# Side-chain choices in a minibinder for TuaG

A site that mixes exposed hydrocarbon with positive charge poses a double problem: a binder must cover the nonpolar surface without stranding charged groups away from water. The site considered here, on the teichuronic acid biosynthesis glycosyltransferase TuaG, is largely helical, with isoleucine, methionine and tyrosine side chains lying among lysines and arginines.

Target sequence: MSINEALVSIVMPAYNCEKYVVEAINSILAQTYRNWELLVLDDGSKDNTLRIIEDFSQNDSRIKALPNGKNMGVSATRNRGIELASGEWIAFLDSDDMWEPEKLEKQFEIVDKEAAEFLFTGSSYINEEGEPYKGIFKVPEKITYKKLRNQNVISCSSVLVKRKYFEHIKMEKDKMHEDYAVWLRILKIGVTAFGVNEPLLIYRISRNSKSGNKIKTIKMTYKVFRFVGINPIGSAYFMMRHVIASVGKYKRIFE

Starting binder sequence: MTGEEFVREMVSALLEDARRYGLSREEVKEAFRLSAPFLVIVSEELDGEFLEAFERQAEEFIS

Co-folded model of the target and the binder:
Amino acid sequence: MSINEALVSIVMPAYNCEKYVVEAINSILAQTYRNWELLVLDDGSKDNTLRIIEDFSQNDSRIKALPNGKNMGVSATRNRGIELASGEWIAFLDSDDMWEPEKLEKQFEIVDKEAAEFLFTGSSYINEEGEPYKGIFKVPEKITYKKLRNQNVISCSSVLVKRKYFEHIKMEKDKMHEDYAVWLRILKIGVTAFGVNEPLLIYRISRNSKSGNKIKTIKMTYKVFRFVGINPIGSAYFMMRHVIASVGKYKRIFE
Amino acid sequence: MTGEEFVREMVSALLEDARRYGLSREEVKEAFRLSAPFLVIVSEELDGEFLEAFERQAEEFIS
Repeated sequence: MSINEALVSIVMPAYNCEKYVVEAINSILAQTYRNWELLVLDDGSKDNTLRIIEDFSQNDSRIKALPNGKNMGVSATRNRGIELASGEWIAFLDSDDMWEPEKLEKQFEIVDKEAAEFLFTGSSYINEEGEPYKGIFKVPEKITYKKLRNQNVISCSSVLVKRKYFEHIKMEKDKMHEDYAVWLRILKIGVTAFGVNEPLLIYRISRNSKSGNKIKTIKMTYKVFRFVGINPIGSAYFMMRHVIASVGKYKRIFE
Repeated sequence: MTGEEFVREMVSALLEDARRYGLSREEVKEAFRLSAPFLVIVSEELDGEFLEAFERQAEEFIS
């Protein structure tokens, strides 16, 4: 009821994304929940990204074009967006992803129902050309710190969270999965995160190589657990659980 | 706590996860193979008893 009056600050980092940024912004303009501001932070783009963002900003006062002036990286860019946010709520959307029109509305239904303060959704997947993959990523209705350690089910571009949780928690630059580290730190203080098990995030898989750098990804996952204070033995254990879960996830996406 | 007992419980939990996700034996072997080189890299932070037990369990499983 009164939740439709709560302001959502949507943080969108943008870097050399002229190919995708129009679709990302249009997915926000199409939201059935209308009380938002969009902070599009250009991280020193060399292509037409900033010009496109500025054009949107001129046509809708809720959209703010915010150049960094130089490339600062995604973590610093997201932190800057959070610092500039005016809303009671923070949401994230990467400039190559999109939301379904009801994403925010459905998340606020859960806020009303559960007094939720940290929310996420399931995902569908598209390739660089916008063609859909068959599988979706399903999410639980609730998740706590202990369960999130086993598998990161919280995609950054699906998050809706009270801004107050960022008063003392920042996205760190430790060459790790900095978003996952933030989620773990928020949940560790006792917060329960609430999922909408619908593919309300449309996630673009942008990697060219099918093999990827799996060892680097595993290392980044281990570092997250060390960063949040888990000892080396526990961190290796949760890293191994994460590797198993990742194999299962990608099996379902690409089948 | 014995390192062997802890590793056995850890491997059991990982295999239960694999079953839950519908993974084949080969997919599980791949997951263990991907993880092993990284554990060697961070070995200075890991308990020697844990590393020995993990290597035994991984070798048995990968074989």

The binder has 63 residues and three helices, so any residue numbered above 63 belongs to the target. All structures and all verdicts on binding come from computation, and none from measurement. Each mutant is built from, and compared with, the best design so far, called the reference.

## The patch around Tyr237 and Met240

The first mutant combines Glu16 to Arg in helix 1 with Ser35 to Ile in helix 2, and its predicted affinity is higher. Position 16 has no stable contact in either form. Ser35 lies against the target's Met240, whereas Ile35 reaches both Met240 and Val243. Replacing a small hydroxyl side chain with branched hydrocarbon plausibly suits this nonpolar patch, although the two edits are not tested separately. Both enter the reference.

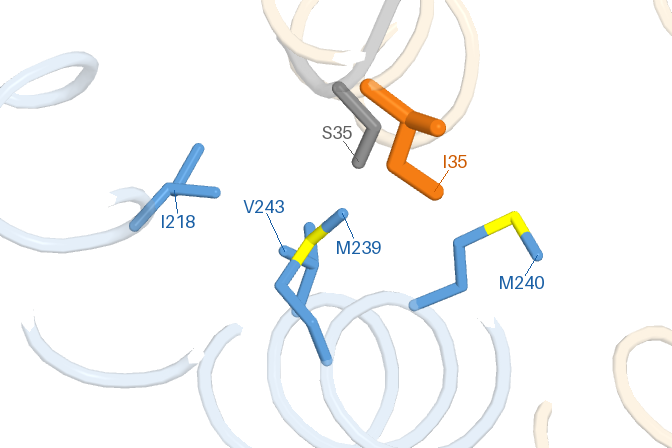
Ser35 to Ile near Ile218, Met239, Met240 and Val243, with the old side chain in gray, the new one in orange and target residues in blue. Only one of the repeated predictions is pictured each time, with dashes for its possible hydrogen bonds; some don't hold up in repeat predictions, and the text doesn't count them.

Ala13 to Val, a single edit in helix 1, ranks higher. Alanine contacts the target's Tyr237, and valine keeps that contact while extending to Arg241. The added methyl groups probably fill space between the aromatic ring and the arginine, whose stem offers a nonpolar surface. Val13 is carried forward.

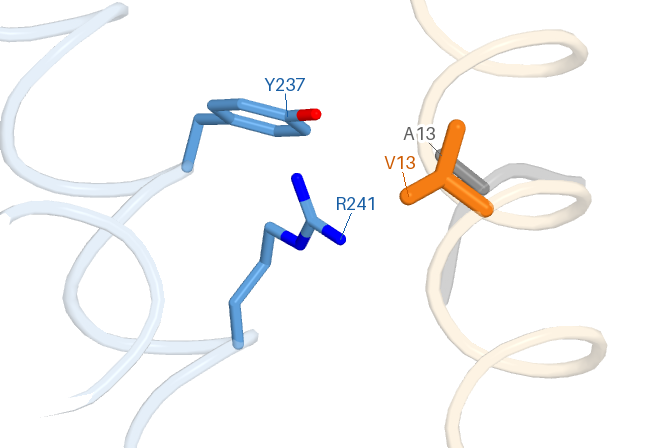
Ala13 to Val beside the target's Tyr237 and Arg241.

Changing the same position again, Val13 to Ser, gives a poorer predicted binder. Serine stays against Tyr237 and forms a hydrogen bond with it, but no longer reaches Arg241. An exposed hydrogen bond competes with water, and this one apparently does not repay the lost packing. The reference keeps valine.

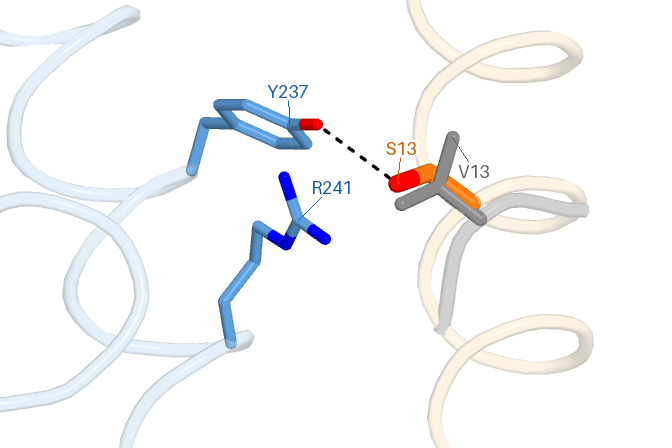
Val13 to Ser, with Tyr237 and Arg241 of the target.

With Leu14 to Tyr, also in helix 1, predicted affinity is much lower. Leucine nestles against the target's Met240, Arg241 and Ile244, while tyrosine retains Met240 and Ile244 but loses Arg241. A long, flat ring with a polar tip seems a poor match for the space that leucine occupies. Leu14 stays.

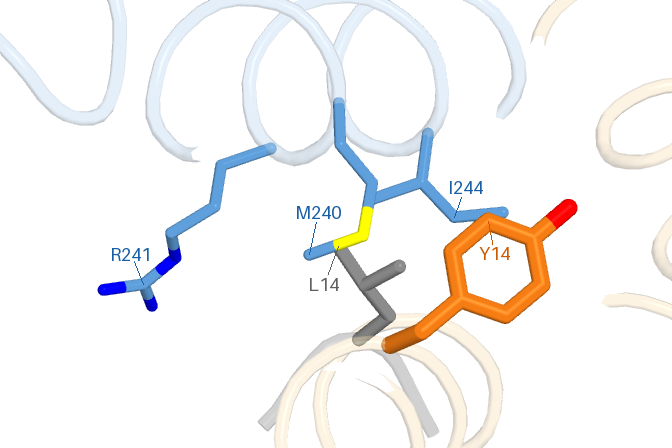
Leu14 to Tyr among target residues Met240, Arg241 and Ile244.

A mutant carrying Leu14 to Ala, Leu34 to Phe and Leu46 to Ile underperforms in silico. Ala14 holds only Met240, giving up Arg241 and Ile244. In helix 2, Phe34 adds Ile218 to the existing Lys214 contact. In the loop after that helix, Ile46 keeps Pro232 but loses Ile233. The losses may outweigh the gain, though no single edit can be blamed, and none is kept.

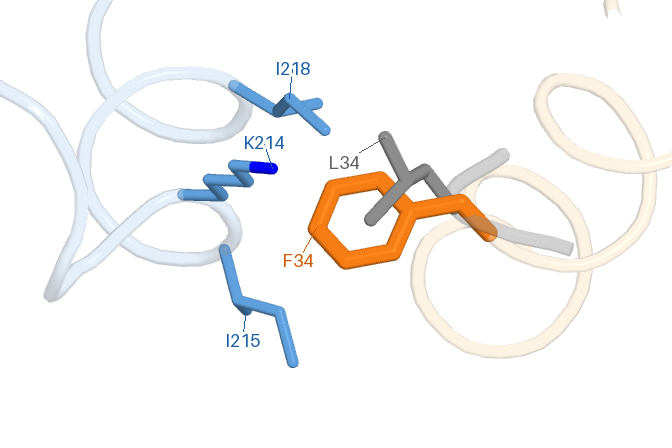
Leu34 to Phe near the target's Lys214, Ile215 and Ile218.

## Helix 2 and the adjoining face of helix 1

Three edits in helix 2, Ala31 to Gly, Ile35 to Asn and Phe38 to Tyr, together rank far lower. No reliable bound structure emerges, so only the old contacts are informative. Ala31 grazes Val243, Ile244 and Val247, Ile35 covers Met240 and Val243, and Phe38 lies among Ile218, Lys219, Tyr222 and Met239. Glycine tends to loosen a helix, and the other edits bring polar groups to largely nonpolar surfaces. Any of these effects could contribute, and the mutant is discarded.

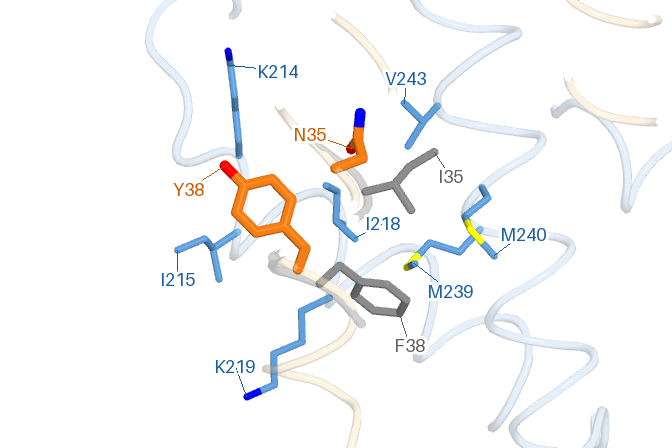
Phe38 to Tyr and Ile35 to Asn, with target residues Lys214, Ile215, Ile218, Lys219, Met239, Met240 and Val243.

Ile35 to Asn and Phe38 to Tyr recur alongside Val13 to Ile, and the result is a much poorer predicted binder. Ile13 contacts Tyr237 and Arg241 just as valine does. Asn35 keeps Val243 but loses Met240, and Tyr38 retains only Ile218. The two mutants sharing these helix 2 edits both fare badly, which suggests that added polarity is costly here without showing which position matters more. The reference is unchanged.

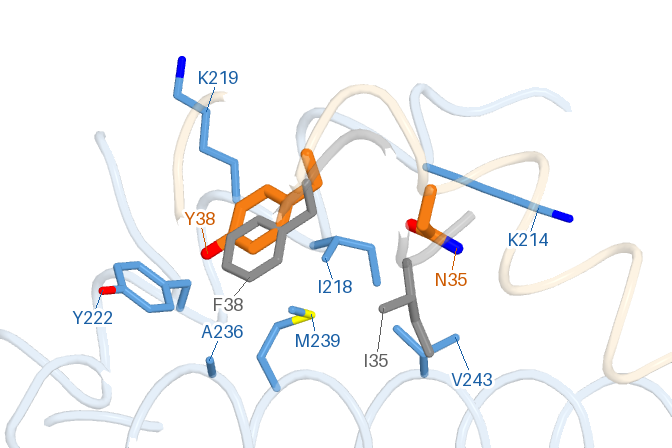
Phe38 to Tyr and Ile35 to Asn, drawn with the target's Lys214, Ile218, Lys219, Tyr222, Ala236, Met239 and Val243.

Pairing Leu14 to Trp with Ile41 to Phe lowers predicted affinity. Trp14 forms a hydrogen bond to the backbone of Met240 and packs against Met240, Val243 and Ile244. In helix 2, Ile41 only brushes Ile215, whereas Phe41 rests on Lys219 and Lys223. These new contacts do not yield a better design, and both edits are dropped. Like tyrosine and alanine, tryptophan at position 14 loses Arg241, hinting that leucine's particular shape matters.

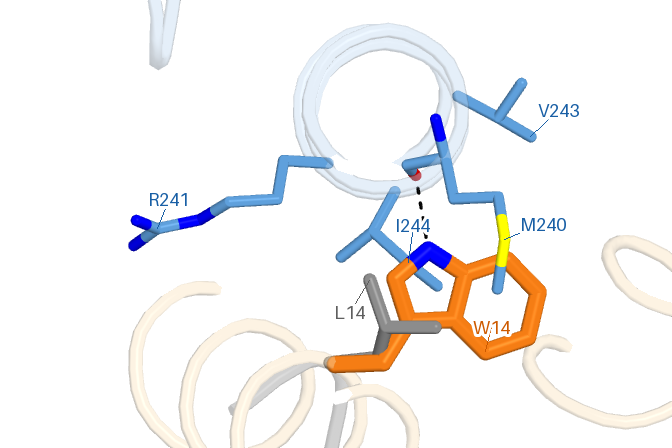
Leu14 to Trp against Met240, Arg241, Val243 and Ile244 of the target.

## The loops and the ends of the site

Ser24 to Trp, in the loop between helices 1 and 2, ranks lower. Either side chain makes only glancing contact with the target's Lys251, so the large ring gains no real packing. The contacts do not explain the decline, and serine is retained.

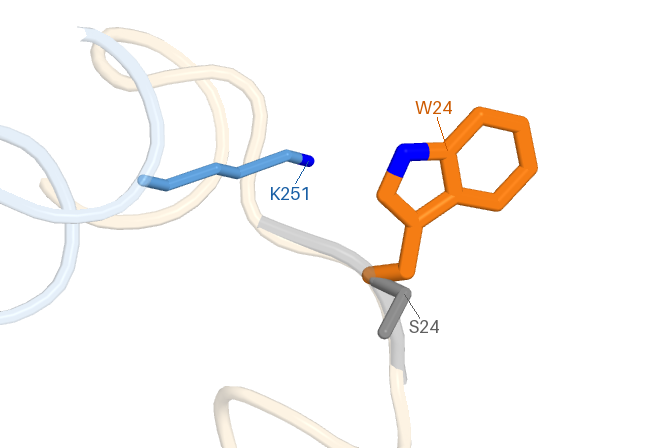
Ser24 to Trp near the target's Lys251.

One position earlier, Leu23 to Gly underperforms by a wide margin in silico. Leucine rests on the target's Val247, and without it the complex cannot be modelled with confidence. Glycine removes the nonpolar side chain and frees the backbone, so the edit may cost both a contact and the shape of the loop. Leu23 remains.

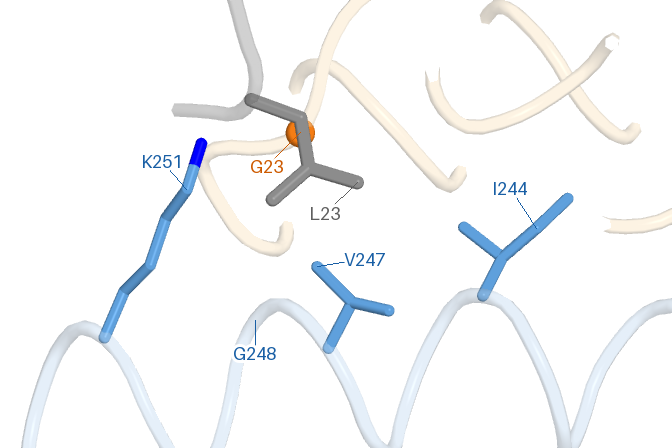
Leu23 to Gly, with target residues Ile244, Val247, Gly248 and Lys251.

The mutant combining Phe6 to Glu, Glu30 to Lys and Val42 to Ile is a better predicted binder. In helix 1, Glu6 gives up the contact that phenylalanine makes with Ile233. In helix 2, position 30 has no persistent partner before or after, and Ile42 sits on Tyr222 as valine does. The larger isoleucine may cover that ring more fully, but the contacts offer no clear explanation. All three edits pass into the reference.

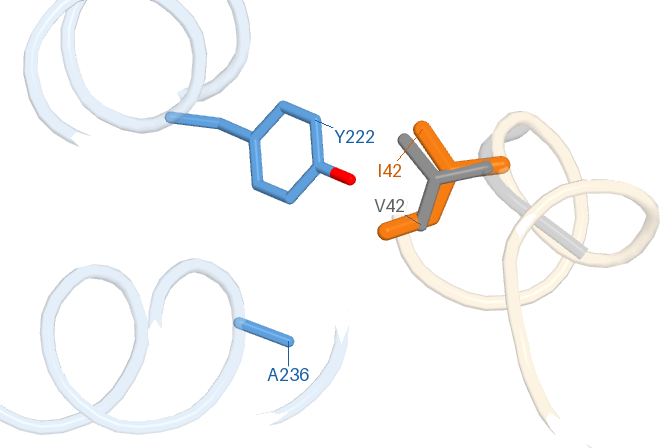
Val42 to Ile beside the target's Tyr222 and Ala236.

Predicted affinity is far lower when Leu23 to Thr, Glu45 to Leu and Phe54 to Trp are made together. The mutant has no dependable placement on the target. In the reference, Leu23 covers Val247, and Phe54 in helix 3 contacts Met240. Glu45, at the end of helix 2, forms a salt bridge with Arg226 and a hydrogen bond with Tyr222, while packing against Tyr222 and Pro232. Leucine can make neither polar interaction, but the other edits may matter as much. None is adopted.

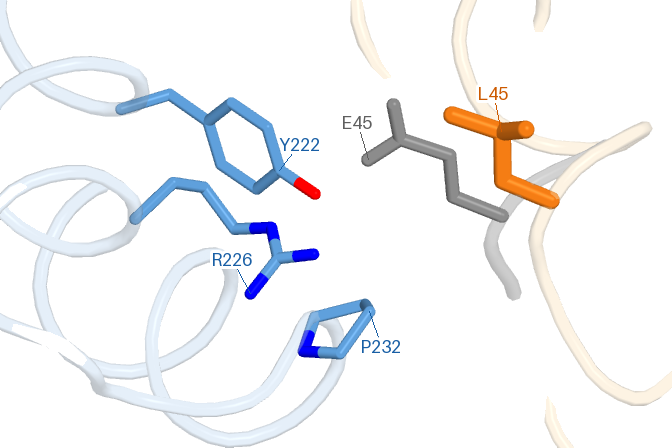
Glu45 to Leu near Tyr222, Arg226 and Pro232, with the mutant laid onto the earlier design's pose.

Tyr21 to Leu, Leu39 to Ile and Asp47 to Arg jointly give a much poorer predicted binder. Tyr21, at the end of helix 1, hydrogen-bonds to the target's Gln151 and spreads over Ile244, Ala245 and Gly248. Leucine keeps only Ile244. In helix 2, Ile39 firms up a marginal contact with Met240. Loop residue 47 loses its faint touch on Ile233, and the binder's Phe50 also leaves Ile233. Losing tyrosine's ring and hydroxyl is a likely but unproven cause, and the reference stands.

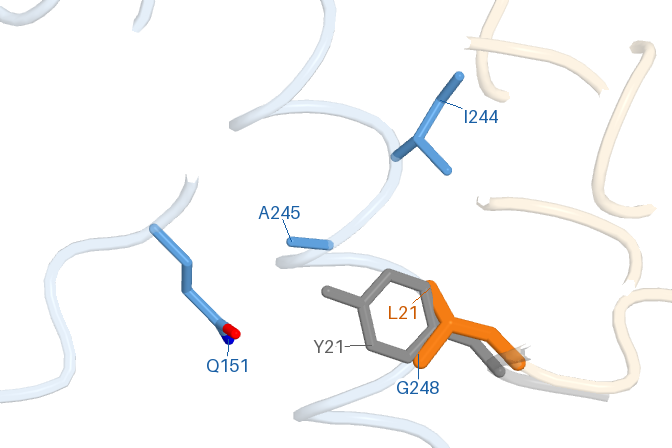
Tyr21 to Leu, with the target's Gln151, Ile244, Ala245 and Gly248.

## Along helix 2

Pro37 to Glu, made alone within helix 2, outperforms the reference in silico. Proline scarcely reaches the target's Ile215, whereas glutamate packs against it. The binder's Leu34 also gains Ile215, and Phe32 gains Ile244, although Lys30 now approaches the like-charged Lys214. Proline lacks the backbone NH needed for helical hydrogen bonding, so its removal may let the helix seat better. No salt bridge appears for Glu37, which is carried forward.

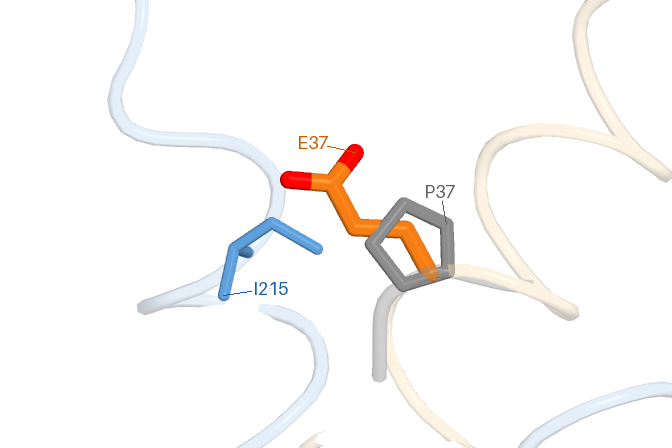
Pro37 to Glu beside the target's Ile215.

A mutant with Glu37 to Arg, Leu39 to Phe and Glu45 to Leu, all in helix 2, ranks far lower. Arg37 still contacts Ile215, and Phe39 packs on Ala236, Met239 and Met240, where leucine has little contact. Leu45 remains against Tyr222 but loses the hydrogen bond, the Arg226 salt bridge and the Pro232 contact. Both mutants containing Leu45 fare badly, consistent with a need for glutamate, though neither isolates the edit. Trading an acid for arginine near target lysines may add to the cost. The mutant is set aside.

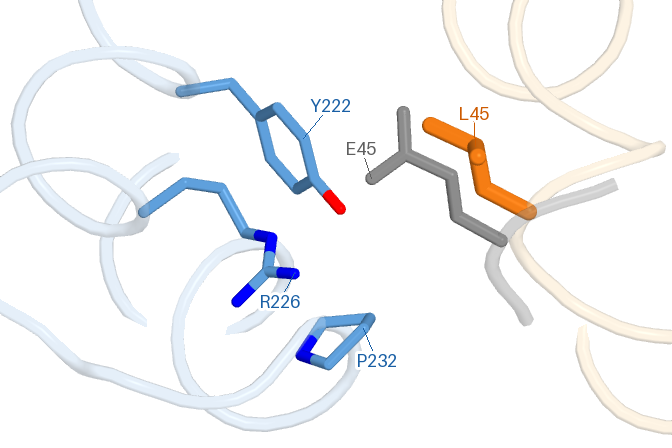
Glu45 to Leu, with target residues Tyr222, Arg226 and Pro232.

For Phe32 to Lys in helix 2, predicted affinity is lower. Phenylalanine packs against the target's Ile244, while lysine finds no lasting partner. Nearby contacts also shift, with the binder's Leu34 leaving Ile215 and meeting Val243. The ring probably supplies nonpolar cover that a flexible, charged side chain cannot, and Phe32 is kept.

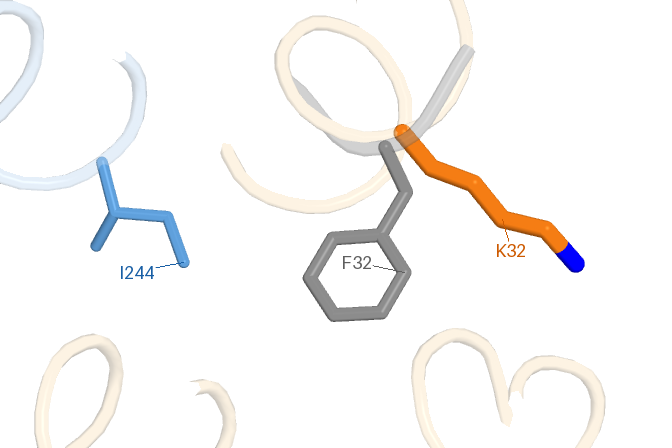
Phe32 to Lys near the target's Ile244.

Leu23 to Ile together with Ile35 to Trp underperforms markedly in silico. In the loop, Ile23 preserves the Val247 contact. In helix 2, Trp35 keeps Met240 but loses Val243, and the binder's Phe32 and Glu27 lose their packing on Ile244 and Lys251, respectively. The bulky ring may displace the helix, although altered branching at position 23 could also contribute. Neither edit is retained.

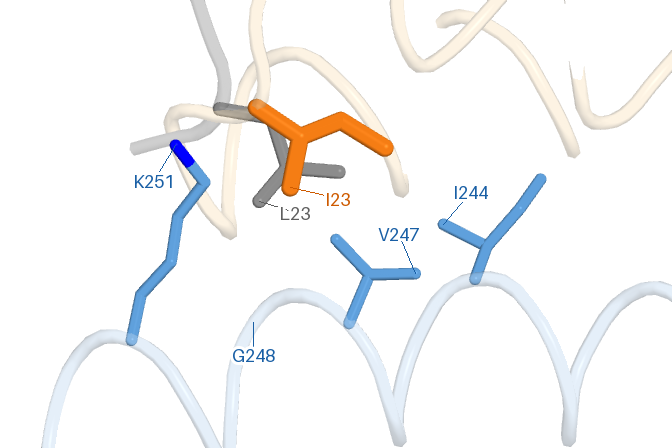
Leu23 to Ile, with Ile244, Val247, Gly248 and Lys251 of the target.

## The assembled interface

The best design is the reference established by Pro37 to Glu, which also carries Glu6, Val13, Arg16, Lys30, Ile35 and Ile42. It ranks far higher than the starting binder, and its interface is modelled with confidence.

Final binder sequence: MTGEEEVREMVSVLLRDARRYGLSREEVKKAFRLIAEFLVIISEELDGEFLEAFERQAEEFIS

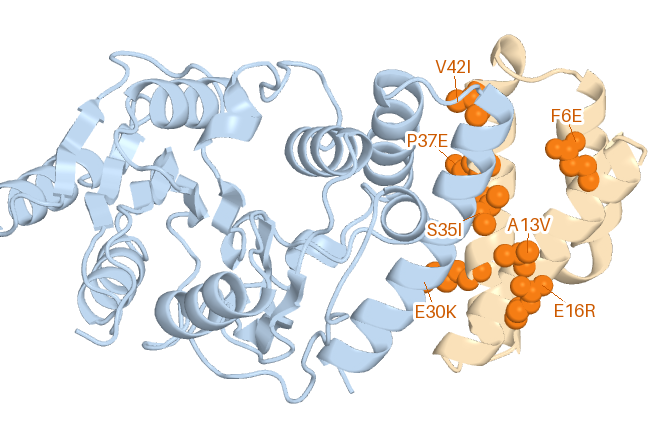
The whole final complex, with the target in pale blue, the binder in pale orange and side chains that differ from the start as orange spheres.

The predictions favor closely fitted nonpolar side chains through the middle of the site. Single edits support valine at binder position 13 against Tyr237 and Arg241, leucine at 14 against Met240, Arg241 and Ile244, leucine at 23 on Val247, and phenylalanine at 32 on Ile244. Combined edits point less directly to isoleucine at 35 over Met240 and Val243, and to phenylalanine at 38 among Ile218, Lys219, Tyr222 and Met239. At position 37, glutamate is preferred to proline.

Around this core, the favored design keeps polar groups with specific partners: Tyr21 with the target's Gln151 and Glu45 with Tyr222 and Arg226. Salt bridges from Asp17 to Arg241 and from Glu27 to Lys251 are also present, though untested by edits. The predictions argue against shrinking the packing residues, adding polarity at 13 or 32 or at 35 and 38 together, and placing large aromatic rings at 14, 24 or possibly 35. An extra hydrogen bond or a bigger side chain is not in itself a reason to expect tighter binding.